The target is a DUF3124 domain-containing protein from a Vulcanimicrobiota bacterium.

Target sequence: MRIFLLFLVFWLAGCQPPPRDPNGVRPMPPPSGVTQRPSRAISTGQTLYVPCYSHVYLQDGRPYNLSITLSLRNTSRDHNLIVKSVEYYDSAGKLVKKYAEEETVLGPLATTEYFVEENDHSGGSGANFLVTWTSENDEPLEEPVVQALMIGTSGNIGVSFLTEAKLLGEPGRESTSNSPTPSPPSQ

Starting 91-residue minibinder: NDIKEEIAEFLEKLEEEYPEVPFDAEQAVEQLEQLVEYGGSEKSIEQFLDMVEAQLEFFLRFFKREGDKEGVKAAEELLEEYRAFVEELFQ

The site consists mainly of β-strands rich in aromatic and aliphatic side chains. Initially, binder helix 2 lies against target Tyr53, Val159 and Phe161, while helix 3 covers a surface that includes target Tyr49, Tyr53, Tyr57 and Leu168. All structures and binding outcomes here are computed rather than measured.

## Variant 1

On a first look, Ala54Gly seems to hurt predicted binding severely. Binder Ala54, in helix 3, only grazes target Ser91 and Gly126, yet with glycine no reliable complex emerges. Glycine's flexibility may destabilize the helix.

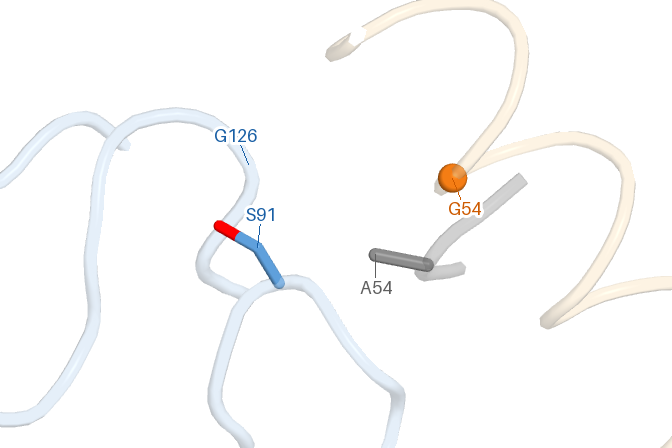
Ala54Gly beside target Ser91 and Gly126, with the old side chain gray, the new one orange and target residues blue. In every panel, a dashed line is a polar contact in that particular model; the description keeps to bonds found in a majority of the models.

## Variant 2

Adding Pro22Val to the starting design should weaken predicted binding. Binder Pro22 sits in a loop against target Leu168, and the valine variant cannot be placed with confidence. Proline's restricted backbone may help shape this loop.

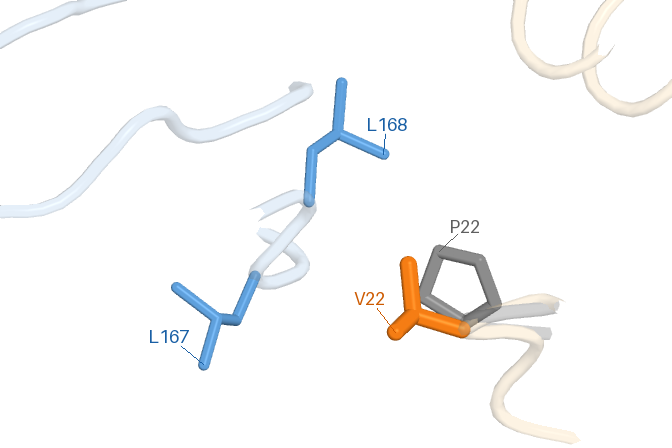
Pro22Val, overlaid on the earlier pose, near target Leu167 and Leu168.

## Variant 3

With Pro22Thr + Ser44Ala, the modelled complex weakens greatly. The loop proline is again replaced, along with a helix 3 serine that brushes target Tyr57, and the binding mode becomes uncertain. A need for proline fits, although the serine change may contribute.

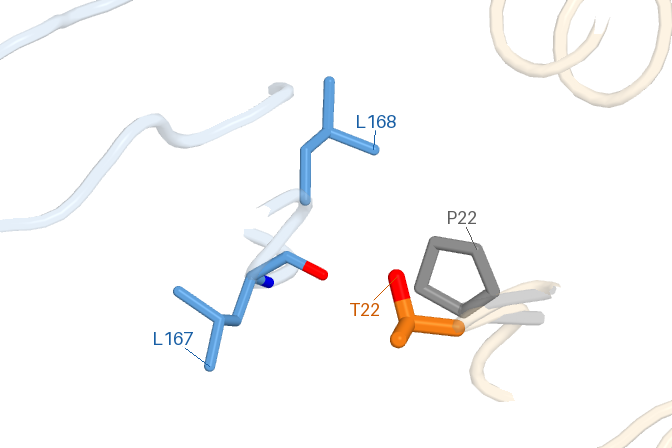
Pro22Thr, overlaid on the earlier pose, near target Leu167 and Leu168.

## Variant 4

In a word, the prediction for Gln47Leu is better. In binder helix 3, Gln47 lies against target Tyr53, Tyr57 and Ser125, hydrogen-bonding to Ser125 and the target His55 backbone. Leucine gives up those bonds but keeps the packing and adds target Val56, which binder Leu35 now also reaches. Nonpolar contact apparently suits this aromatic patch, even though binder Pro22 leaves target Leu168. This becomes the best design so far.

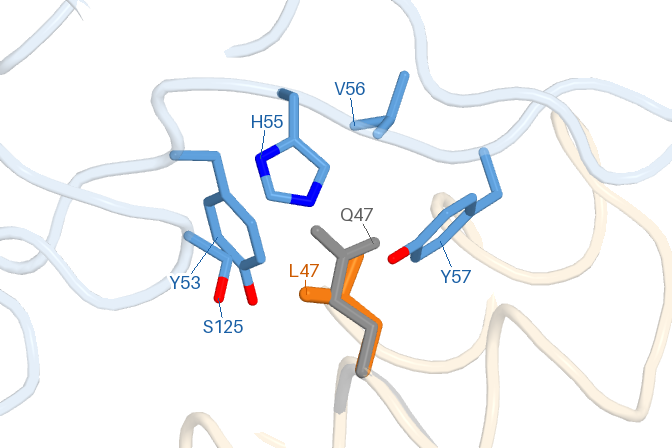
Gln47Leu among target Tyr53, His55, Val56, Tyr57 and Ser125, with the old binder overlaid on the new pose.

## Variant 5

Ala54Tyr + Phe59Ile appears to hurt modelled binding. The tyrosine rests on target Ser91 and Gly126, and isoleucine retains phenylalanine's partners, target Tyr49 and Leu168. However, the binder shifts: its Leu35 leaves target Tyr53, its Lys43 leaves target Tyr57, and its Tyr38 loses a hydrogen bond to the target Ser160 backbone. These losses may outweigh gains such as binder Gln55 reaching target Pro51.

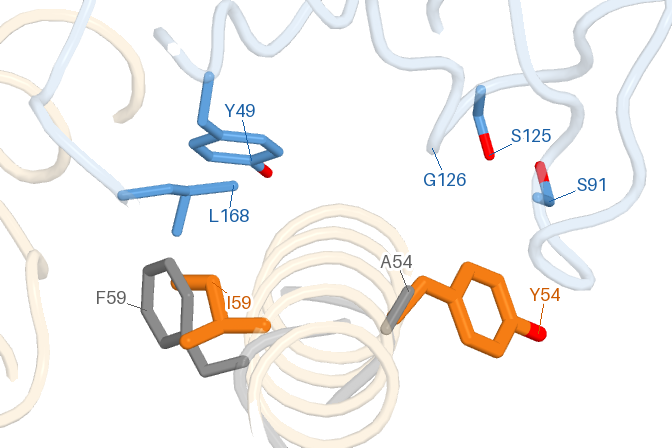
Ala54Tyr + Phe59Ile with target Tyr49, Ser91, Ser125, Gly126 and Leu168.

## Variant 6

Adding Glu26Ile + Met51Trp is expected to make binding much weaker. Binder Glu26 has no stable target contact, whereas Met51 leans on target Tyr53. No dependable pose results, possibly because a rigid indole fits poorly where flexible methionine sat, though neither change is tested alone.

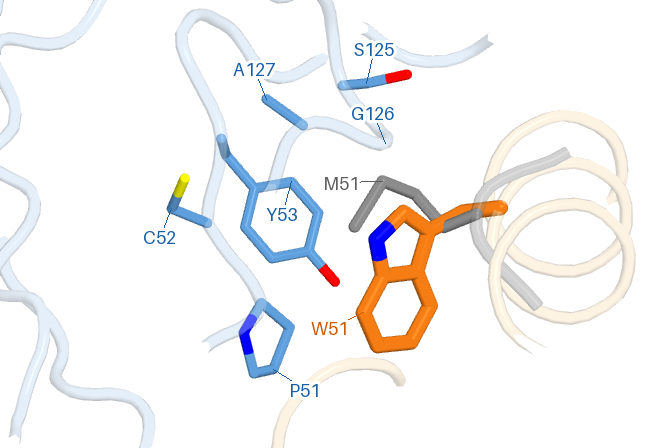
Met51Trp near target Pro51, Tyr53, Ser125 and Gly126.

## Variant 7

Owing to Gly40Ala + Phe59Gln, the predicted complex weakens sharply. Binder Gly40, in a loop, skims target Gln59, while binder Phe59 covers target Tyr49 and Leu168. The variant's placement is unresolved. A polar amide may suit that hydrophobic patch poorly, or alanine may strain the loop.

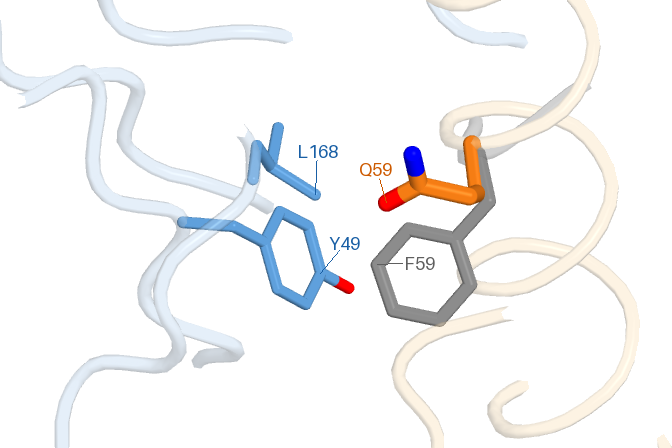
Phe59Gln, overlaid on the earlier pose, beside target Tyr49 and Leu168.

## Variant 8

The computed verdict on Ala28His is far worse. Binder Ala28, in helix 2, makes no consistent target contact, and the variant finds no convincing pose. The contacts do not explain this result.

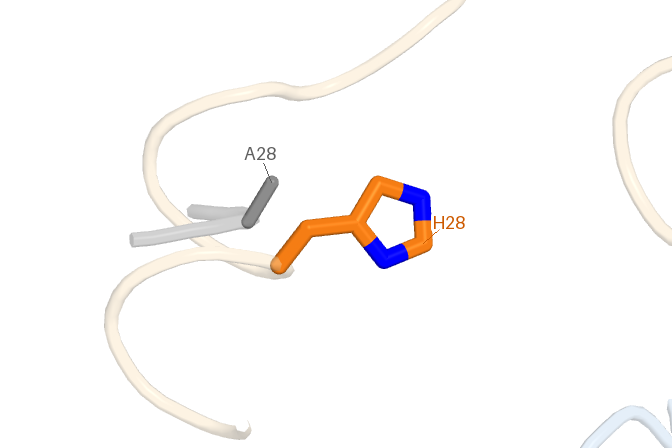
Ala28His, with no target residue close enough to be drawn.

## Variant 9

Lys43Ile + Phe59Met seems to damage predicted binding badly. In binder helix 3, Lys43 lies along target Tyr57 and Gly61, and Phe59 meets target Tyr49 and Leu168. No trustworthy arrangement remains. Losing either lysine's reach or the aromatic ring could be responsible.

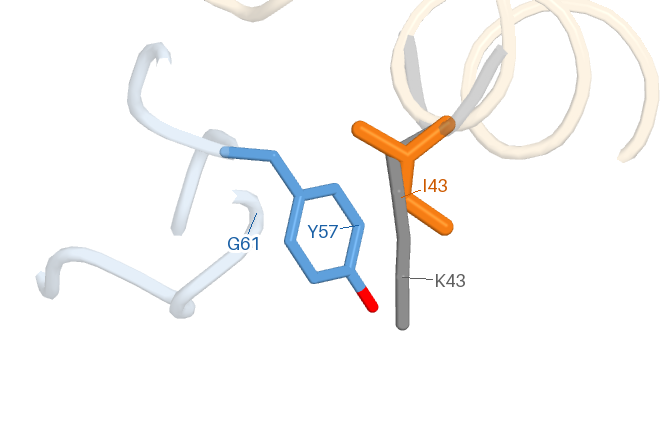
Lys43Ile, overlaid on the earlier pose, beside target Tyr57 and Gly61.

## Variant 10

Introducing Ala54Met + Arg65Glu should make modelled binding much weaker. Binder Ala54 only grazes target Ser91, and binder Arg65 has glancing contacts that include target Tyr89 and Leu130. The variant cannot be positioned reliably, so added bulk and charge reversal both remain possible causes.

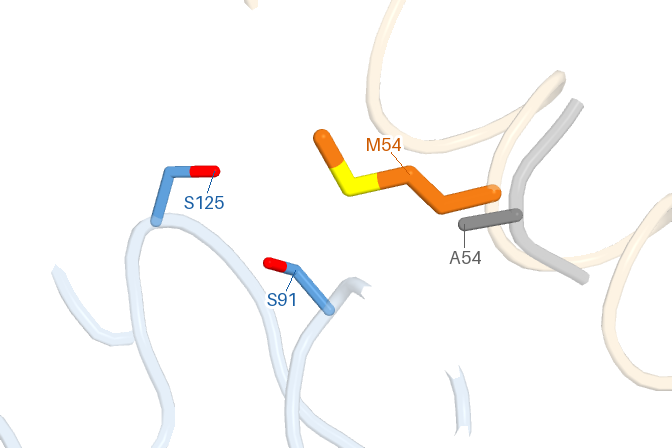
Ala54Met near target Ser91 and Ser125.

## Variant 11

With Glu26Gln + Gln55Met, the computed complex weakens greatly and its geometry becomes uncertain. Only binder Gln55 had a steady partner, target Tyr49. Position 55 may need a polar group, although the lost charge at binder position 26 could also matter.

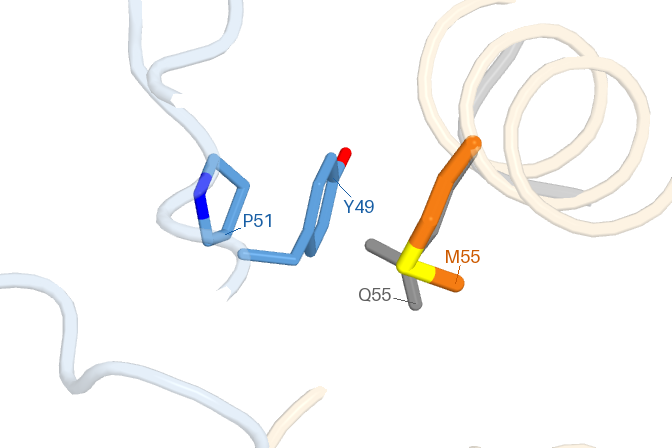
Gln55Met, overlaid on the earlier pose, near target Tyr49 and Pro51.

## Variant 12

Gln27Glu + Gly71Arg, made on the Gln47Leu design, is in short a predicted improvement. Binder position 27, in helix 2, trades a hydrogen bond to the target Glu164 backbone for a salt bridge with target Lys166. In helix 4, where glycine had no steady contact, Arg71 reaches out to hydrogen-bond with the target Leu168 backbone. Binder Gln31 also settles against target Tyr53. Either change could supply the benefit, and both are carried forward.

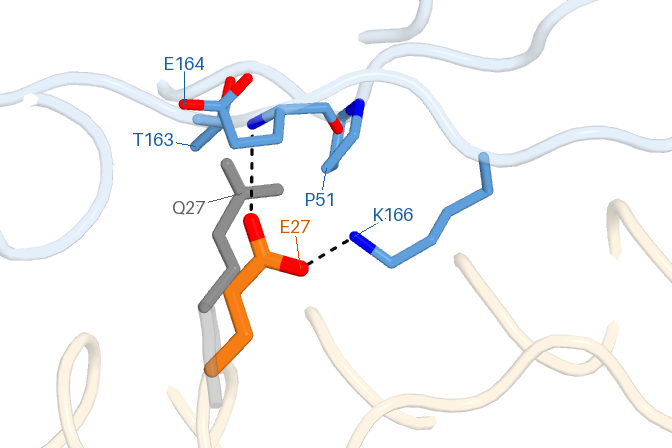
Gln27Glu with target Pro51, Thr163, Glu164 and Lys166.

## Variant 13

Ser41Gly + Phe62Tyr appears to help predicted binding. Binder Tyr62 preserves the ring's contacts with target Thr47 and Leu168. Binder position 41 has no steady partner before or after, but nearby hydrogen bonds rearrange. The backbones of binder Gly39 and Gly40 now pair with those of target Gln59 and Tyr57, replacing bonds from binder Glu37 and Gly39. Glycine may let the loop adjust, though its effect is not isolated. Both changes are kept.

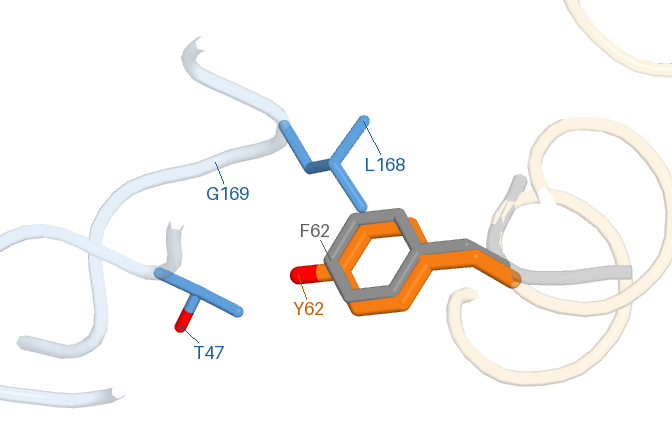
Phe62Tyr beside target Thr47, Leu168 and Gly169.

## Variant 14

Adding Ala28His + Gln55His is expected to tighten binding. Binder Gln55 simply rested on target Tyr49, whereas histidine hydrogen-bonds to target Tyr49 and Tyr53 and nestles among them, Pro51 and Gly126. The binder shifts, bringing its Pro22 and Asp24 against target Lys166 while losing some helix 2 packing, including that of Gln34 with target Phe161. Binder His28 merely brushes target Tyr53 and was harmful alone in an earlier background, so the polar ring at 55 is the likelier contributor. Both changes are retained.

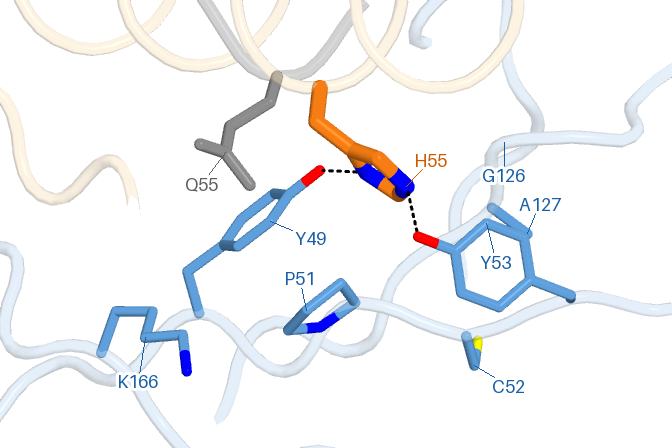
Gln55His among target Tyr49, Pro51, Tyr53, Gly126 and Lys166.

## Variant 15

Owing to Leu47His + Phe59Trp, the modelled complex weakens severely. Binder Leu47 had contacted target Tyr57, and binder Phe59 target Tyr49 and Leu168, but no credible pose survives. Polarity at 47, excess bulk at 59, or both may be the cause.

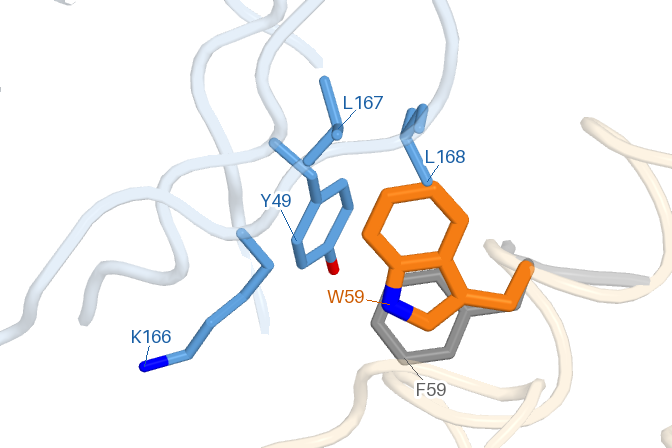
Phe59Trp, overlaid on the earlier pose, near target Tyr49, Lys166, Leu167 and Leu168.

## Final design and target preferences

Variant 14 is the best overall, carrying Gln27Glu + Ala28His + Ser41Gly + Gln47Leu + Gln55His + Phe62Tyr + Gly71Arg. It is predicted to bind far better than the starting design, with a confidently modelled interface.

Final sequence: NDIKEEIAEFLEKLEEEYPEVPFDAEEHVEQLEQLVEYGGGEKSIELFLDMVEAHLEFFLRYFKREGDKERVKAAEELLEEYRAFVEELFQ

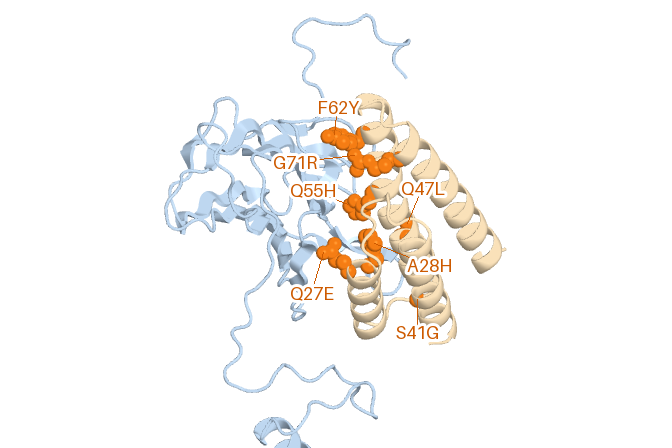
The final complex, with the target pale blue, the binder pale orange and side chains that differ from the start as orange spheres.

The predictions favor a largely hydrophobic face on binder helix 3: leucine at 47 against target Tyr57, methionine at 51 against target Tyr53, and aromatic rings at 58, 59 and 62 over target Thr47, Tyr49, Tyr89 and Leu168. Within that face, they favor histidine at 55, which both packs and hydrogen-bonds with the target's tyrosines. In helix 2, binder Tyr38 covers target Ile157 and Val159.

At the edges, the favored design offers Asp24 and Glu27 to target Lys166, Arg71 to the target Leu168 backbone, and a glycine-rich loop at binder positions 39–41.

The predictions disfavor glycine at binder position 54 and valine in place of Pro22. Bulky residues at 54, tryptophan at 51, methionine at 55 and every tested replacement of Phe59 also fare poorly, although that evidence comes only from paired changes.